# Nanobody mutations at the surface of phosphoenolpyruvate carboxykinase

The target is phosphoenolpyruvate carboxykinase.

Target sequence: MAKKLWSVFTDDLDHCYFTGSPYVERHHIFEGRQGYGPKSENRGFIIPLRYDLHPNGSQFQATAENKQIDNKLKRMAQEYYEEHYGSREDFRQEFGKSYL

Starting nanobody, numbered sequentially rather than by an antibody scheme: EVQLVESGGGLVQAGGSLRLSCAASGFTSDFVVMYWYRQAPGKEREWVAAILNERTIDYADSVKGRFTISRDNSKNTVYLQMNSLKPEDTAVYYCNVKDFLSSTLPPTYWGQGTQVTVSS

Folding the sequences together gives this model.
Amino acid sequence: MAKKLWSVFTDDLDHCYFTGSPYVERHHIFEGRQGYGPKSENRGFIIPLRYDLHPNGSQFQATAENKQIDNKLKRMAQEYYEEHYGSREDFRQEFGKSYL
Amino acid sequence: EVQLVESGGGLVQAGGSLRLSCAASGFTSDFVVMYWYRQAPGKEREWVAAILNERTIDYADSVKGRFTISRDNSKNTVYLQMNSLKPEDTAVYYCNVKDFLSSTLPPTYWGQGTQVTVSS
């Protein structure tokens, strides 16, 4: 069932992964116009974030700190992918580029 | 080896203030979140505050406006300034650190705790 969001990183989707805040959105680590959102869902690359840290949230601020968080999440997901799902080249084919 | 040492606990009258410190050593801290938790007698350990950086700070509702978390990266130290203390703030306060250096399972570290007792 792909209708419920799930994460390879945490069983707790109701609190911010980094801070513990209960005011969160479920962030797709890879998303955008290339259709990466469904791929993130299939791979469990979902993470709860306080909504001002969420890159596609209306309250997102593009600070250096928030960009560091976004980049960290993409690196974490690719490291997980390479450990559990496929090679770096397989990742590049599925998600468009390498972050490592 | 990562070590966390809390200090600054003690006995204080209601309405008073305390400042807790947690000195961390032995980690490579490029992406580290520091937390305070507390555990009152007979209760579960509860989250109090978290800090990743100066723009990414959160508090439990029960302490907002009274407690301030801060960190000094040059000393790898996190602080909890506790003002307007109430008897219900009485607990053992724990420093907790999660190091997101690796994506596989970020290691997490706990201090041994420091007692805060607020008398009425």
């Amino acid at each position: 069932m792909a209708k419920k969001l799930w994460s390879v990183f945490t069983d707790d989707l109701d609190h911010c992964y980094f801070t513990g805040s209960p005011y969160v959105e479920r962030h797709h680590i890879f998303e955008g116009r290339q259709g990466y959102g469904p791929k993130s869902e299939n791979r469990g690359f979902i993470i709860p974030l306080r909504y001002d840290l969420h890159p596609n949230g209306s309250q997102f601020q593009a600070t250096a700190e928030n960009k560091q968080i976004d980049n960290k999440l993409k690196r974490m997901a690719q490291e997980y992918y390479e450990e559990h799902y496929g090679s770096r080249e397989d990742f590049r084919q599925e998600f468009g580029k390498s972050y490592l | 080896e990562v070590q966390l040492v809390e200090s600054g606990g003690g006995l204080v009258q209601a309405g008073g203030s305390l400042r807790l410190s947690c000195a961390a050593s032995g980690f490579t801290s490029d992406f580290v979140v520091m937390y305070w938790y507390r555990q009152a007698p007979g209760k579960e350990r509860e989250w109090v505050a978290a800090i990743l950086n100066e723009r990414t700070i959160d508090y439990a509702d029960s302490v907002k406006g009274r407690f301030t978390i801060s960190r000094d990266n040059s000393k790898n130290t996190v602080y909890l300034q506790m003002n307007s203390l109430k008897p219900e703030d009485t607990a053992v306060y724990y420093c907790n650190v999660k190091d997101f250096l690796s994506s596989t399972l970020p290691p997490t570290y706990w201090g041994q705790g420091t007692q805060v007792t607020v008398s009425s």

All structures and binding effects here are computed estimates that only experiments could confirm.

## Contacts across the three CDRs

Problem: In the first trial, does F31→Y/F100→Y make the nanobody stick better to the target?

Solution: No, predicted binding is far worse. In the starting design, binder F31 rests against target F18, Q68, I69 and K72, and binder F100 against target Y17 and F18. The variant has no reliable pose, so its contacts cannot show which added hydroxyl matters. The starting design remains the template, the best so far.

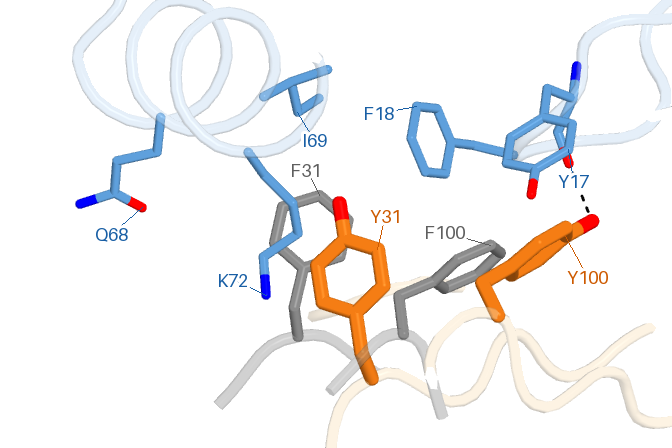
F31→Y/F100→Y near target Y17, F18, Q68, I69 and K72, with old side chains gray, new ones orange and target residues blue. These views use one predicted model apiece and draw its polar contacts as dashes; some don't hold up in repeat predictions, and the text doesn't count them.

Problem: If the template acquires N53→L/S103→A, which way does binding move?

Solution: Upward, by prediction. In CDR2, leucine keeps the asparagine's contact with target E65 and also reaches Q68, while binder E54 and R55 gain backbone hydrogen bonds to E65. In CDR3, alanine gives up serine's side-chain hydrogen bonds and nestles against target F9 and M76. Better nonpolar packing may help at either site, and both mutations enter the template.

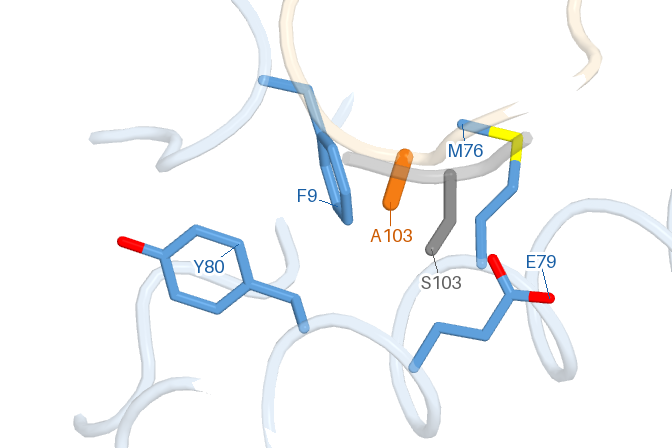
S103→A with target F9, M76, E79 and Y80.

Problem: Should I worry that Y35→I/L53→T might wreck binding?

Solution: Yes, it is predicted to worsen sharply. Isoleucine cannot make the tyrosine's hydrogen bond to the target F18 backbone, and threonine touches target E65 but misses Q68. The pose shifts, and the binder's two new backbone bonds to E65 disappear. Either smaller side chain could be responsible, and neither is kept.

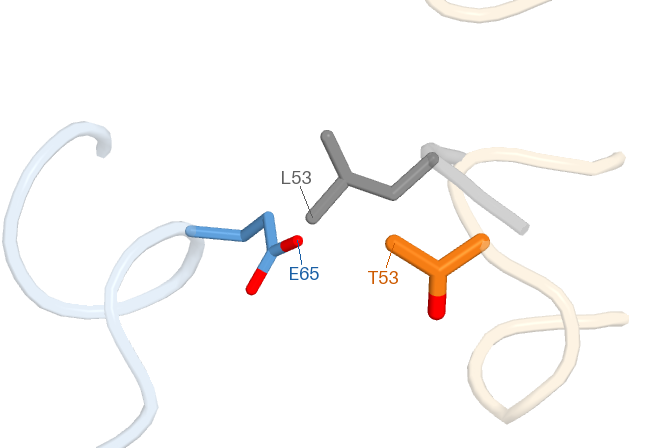
L53→T near target E65, with the old binder laid onto the new pose.

## CDR1 and CDR3 around target F18 and K72

Problem: True or false: the F31→N variant and the template bind about equally?

Solution: False; the variant is predicted to bind worse. Asparagine hydrogen-bonds to target K72 but abandons the ring's packing against F18, Q68, I69 and K72. Binder F100 also loses its backbone bond to K72. One polar contact apparently cannot replace a broad hydrophobic face, so the binder keeps F31.

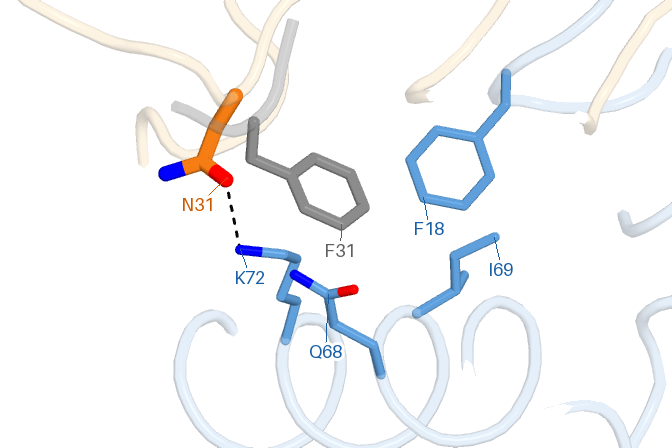
F31→N with target F18, Q68, I69 and K72.

Problem: What is the expected outcome of F31→Q/T104→L relative to the template?

Solution: Binding is likely to be severely impaired. Glutamine, like asparagine, trades the ring's packing for a hydrogen bond to target K72. Leucine also fails to hold the threonine's contact with target Y80. That second loss may deepen the damage, though this trial cannot separate the two. Both are dropped.

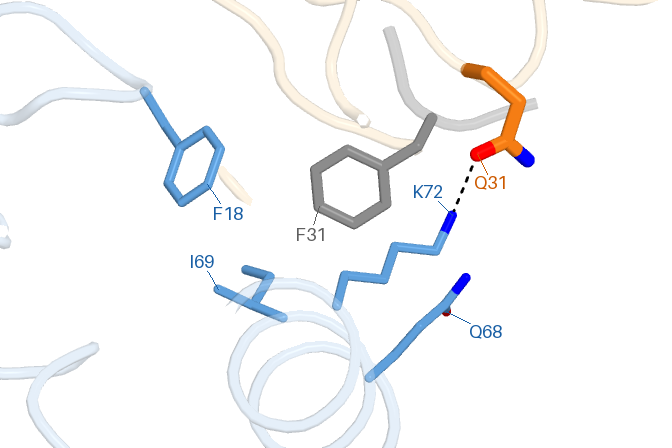
F31→Q with target F18, Q68, I69 and K72.

Problem: Does the L101→I variant outperform the template?

Solution: No, they are predicted to perform alike. The CDR3 leucine only grazes target K72, and isoleucine makes no lasting contact, so there seems little to lose here. The template is unchanged.

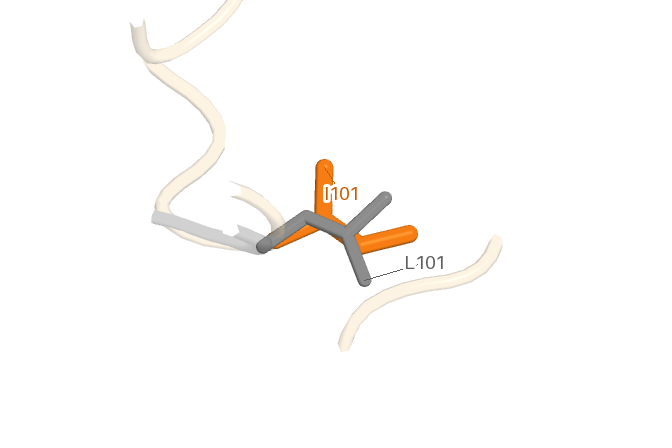
L101→I, with no target residue close enough to be drawn.

Problem: Does V33→T help the nanobody hold on to the target?

Solution: Yes, it improves predicted binding. The CDR1 valine leans on target F18, whereas threonine hydrogen-bonds to that residue's backbone, and binder Y35 gains packing against target T19. Threonine is nearly the same shape as valine, so it probably satisfies a backbone polar group without needing more room. T33 joins the template.

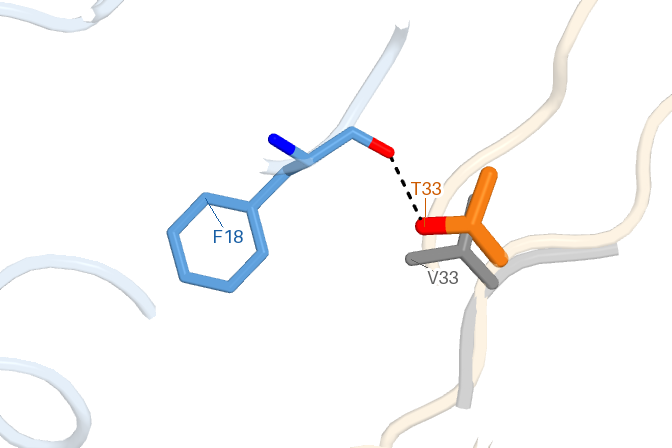
V33→T with target F18.

## Along the CDR3 loop

Problem: Suppose the template takes on F100→L/A103→V. Where does binding go?

Solution: Steeply downward, most likely. Leucine still contacts target Y17 and F18, but its backbone bond moves from target K72 to Y17. Valine rests on target Y80, losing alanine's contact with M76 and backbone bond to E79. A lost ring or extra bulk could each reseat the loop, and the pair is discarded.

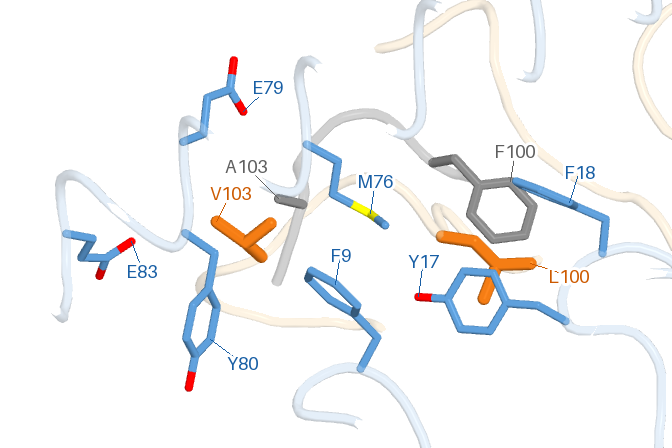
F100→L/A103→V with target F9, Y17, F18, M76, E79 and Y80.

Problem: Is there reason to fear that L101→I/P106→V will damage binding?

Solution: No, it is predicted to enhance it. Isoleucine brushes target K72 and E79, and valine, like the proline before it, only skims target Y17. Binder D58 and A103 even lose contacts with target S21 and M76, respectively, so the contacts do not explain the gain. L101→I alone was neutral earlier, which hints at P106→V or the combination. Both are carried forward.

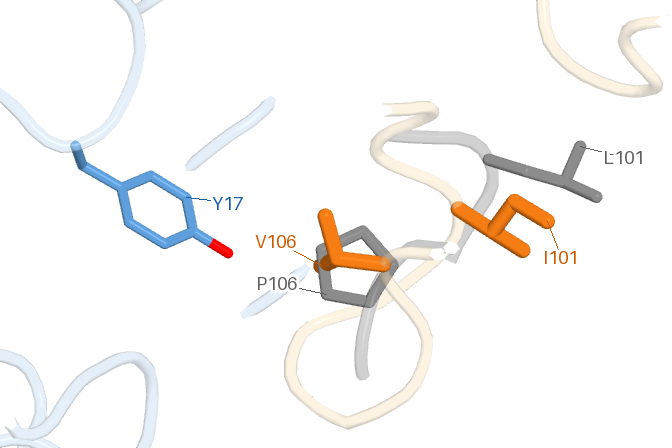
L101→I/P106→V near target Y17.

## CDR2 beside target E65 and R50

Problem: The claim is that T28→L/R55→S binds about as well as the template. True or false?

Solution: True, according to the prediction. Binder position 28 stays clear of the target with either residue. Serine at 55 preserves the backbone bond to target E65 and adds a side-chain hydrogen bond, with no evident benefit. Neither mutation is adopted.

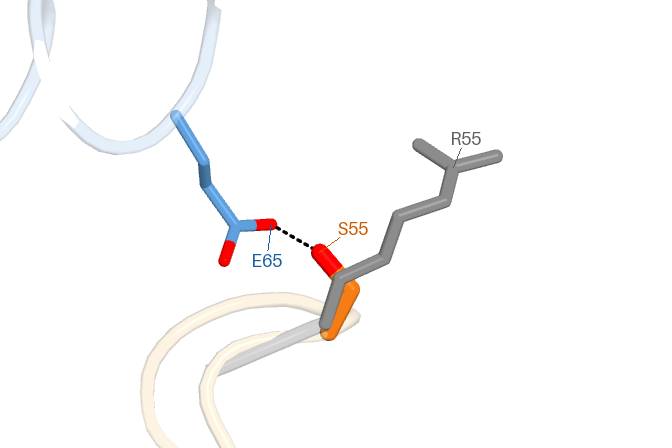
R55→S with target E65.

Problem: How is E54→S/I57→T expected to compare with the template?

Solution: Binding is likely to be much weaker. Serine touches target E65 but loses the backbone bond to it, while threonine retains the backbone bond to target R50. Binder L53 comes away from target E65 and Q68, and binder T33 loses its bond to target F18. The disturbance seems to spread beyond the mutated sites, so the template stands.

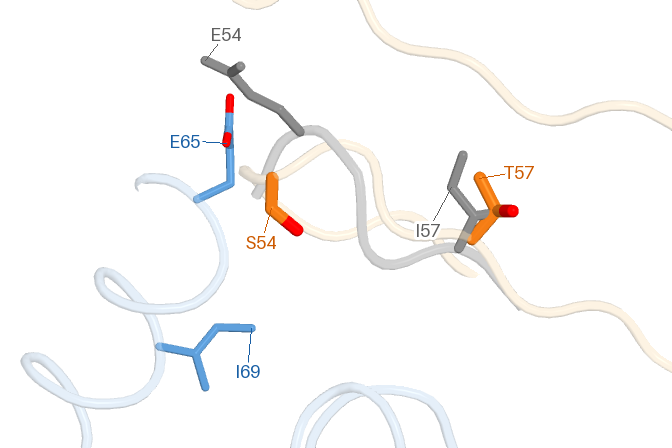
E54→S/I57→T near target E65 and I69, with the old binder laid onto the new pose.

Problem: Does R55→S on its own beat the template?

Solution: No, their predicted binding is similar. Serine again adds a hydrogen bond to target E65 alongside the backbone bond. This position seems to work mainly through its backbone, which both residues supply. The binder keeps R55.

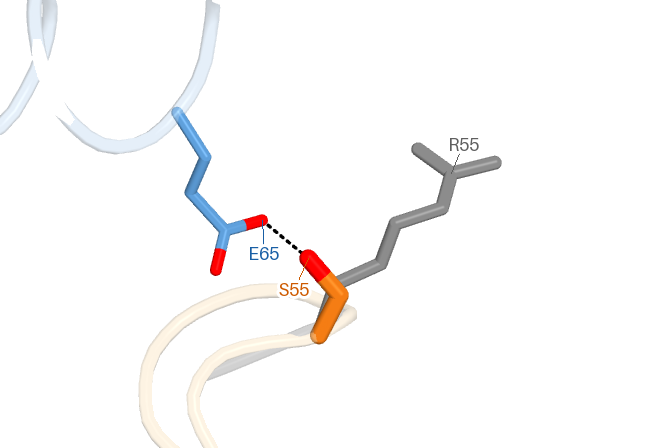
R55→S alone, beside target E65.

Problem: Does D58→L/I101→K give a tighter grip on the target?

Solution: No, it makes predicted binding far worse. The aspartate forms a salt bridge with target R50 and a hydrogen bond with T19; leucine touches both but can make neither bond. Binder I57 and D61 also lose their bonds to target R50 and Y23, respectively. Lysine at 101 brings a like charge near target K72, though contact is faint. The broken polar network is the likelier cause, but it is not isolated. Both mutations are set aside.

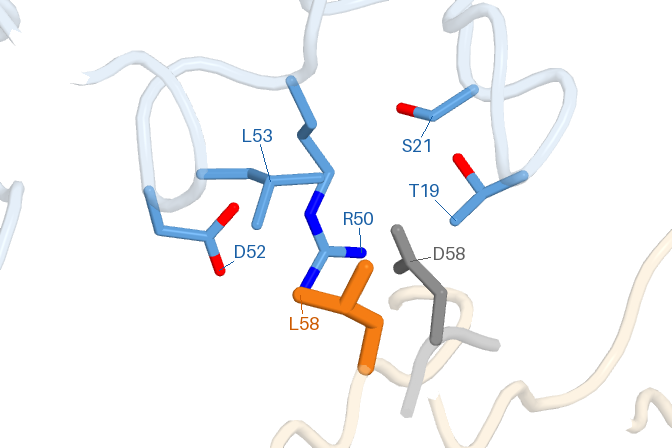
D58→L with target T19, S21, R50, D52 and L53.

## Around the target loop from Y17 to G20

Problem: If Y35→F goes into the template, which direction does binding take?

Solution: Probably neither; the prediction stays flat. Phenylalanine loses the hydrogen bond to the target F18 backbone but still packs against T19. The hydroxyl looks dispensable, perhaps because binder T33 also bonds to that backbone. The template retains Y35.

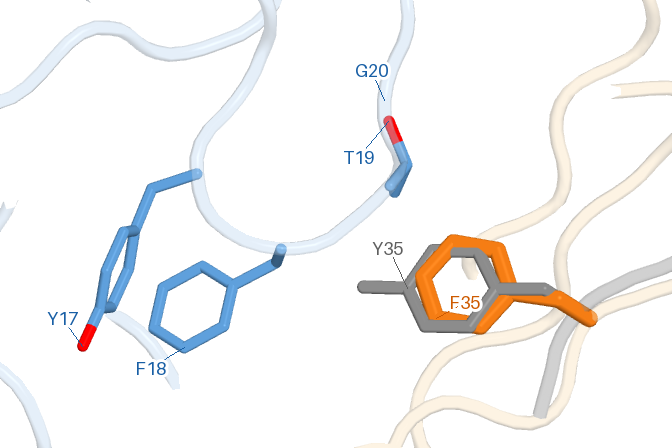
Y35→F with target Y17, F18, T19 and G20.

Problem: Should I be concerned about E54→K/F100→I?

Solution: Yes, binding is predicted to worsen. Lysine keeps the backbone bond to target E65. Isoleucine keeps the phenylalanine's contacts with target Y17, F18 and K72 and adds M76, while binder K98 gains a bond to the Y17 backbone. These contacts do not account for the decline, though a branched chain may fit less well than a flat ring. Neither mutation is kept.

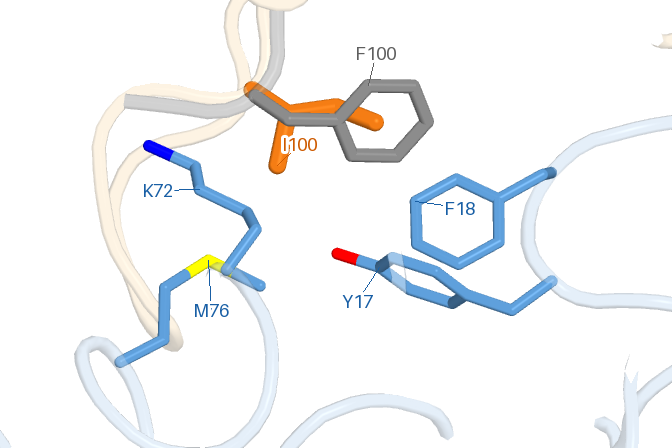
F100→I with target Y17, F18, K72 and M76.

Problem: True or false: Y35→K/L52→I and the template bind about equally?

Solution: False; the variant is predicted to bind far worse. Lysine hardly reaches target F18 and T19, losing the tyrosine's bond and packing. Isoleucine at 52 still touches target F18 but exchanges I69 for T19. Binder T33 loses its bond to F18, and binder W47 leaves target G20. Since Y35→F was tolerated, losing the ring may matter more than losing the hydroxyl, although L52→I could share the blame. The template stays.

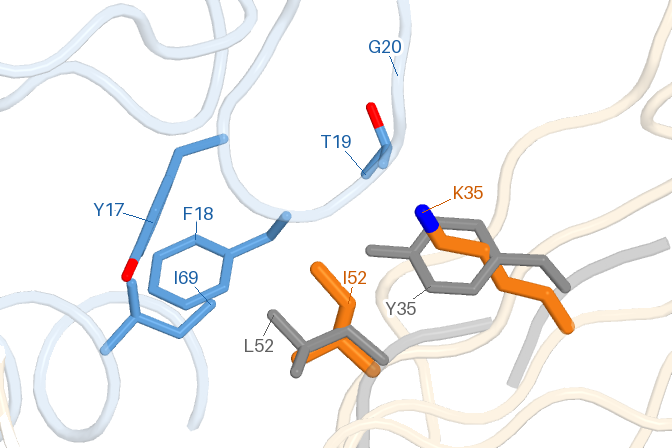
Y35→K/L52→I with target Y17, F18, T19, G20 and I69.

## What this target wants from a binder

The best design carries V33→T/N53→L/L101→I/S103→A/P106→V. It is predicted to bind far better than the start, with a confidently modelled interface.

Final sequence: EVQLVESGGGLVQAGGSLRLSCAASGFTSDFVTMYWYRQAPGKEREWVAAILLERTIDYADSVKGRFTISRDNSKNTVYLQMNSLKPEDTAVYYCNVKDFISATLVPTYWGQGTQVTVSS

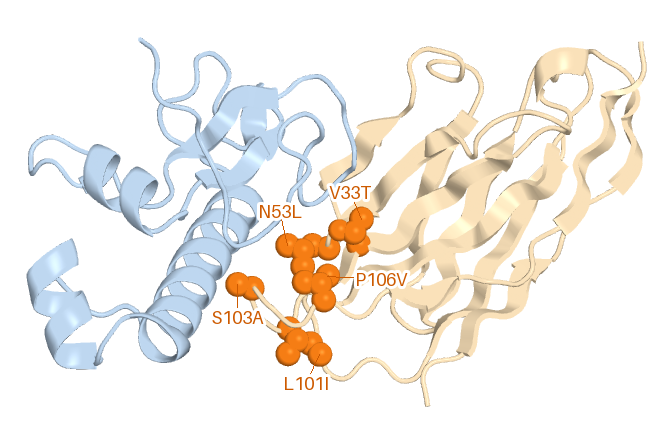
The final complex, with the target pale blue, the binder pale orange and side chains that differ from the start as orange spheres.

The predictions favor a binder that surrounds target Y17 to T19 with rings and offers hydrogen bonds to the backbone there. That means phenylalanine at binder 31, a small hydroxyl-bearing threonine at 33, and tyrosine or phenylalanine at 35, supported by framework W47. Phenylalanine also looks preferable at 100, though it was only replaced alongside other mutations.

In CDR2, the favored design lays L52 and L53 against the target helix spanning E65 to I69, bonds to E65 through the backbone at 54 to 56, and pairs acidic D58 with target R50. In CDR3, a small A103 and T104 meet target Y80. Binder positions 28 and 55 appear tolerant, as does 101 for leucine or isoleucine, while valine at 106 accompanies an unexplained gain.

The clearest thing to avoid is a polar amide in place of binder F31. Paired mutations also caution against losing the ring at 35, the charge at 58 or E54 and I57, and against enlarging 103. An extra hydrogen bond alone is no promise of better predicted binding, especially when it costs packing.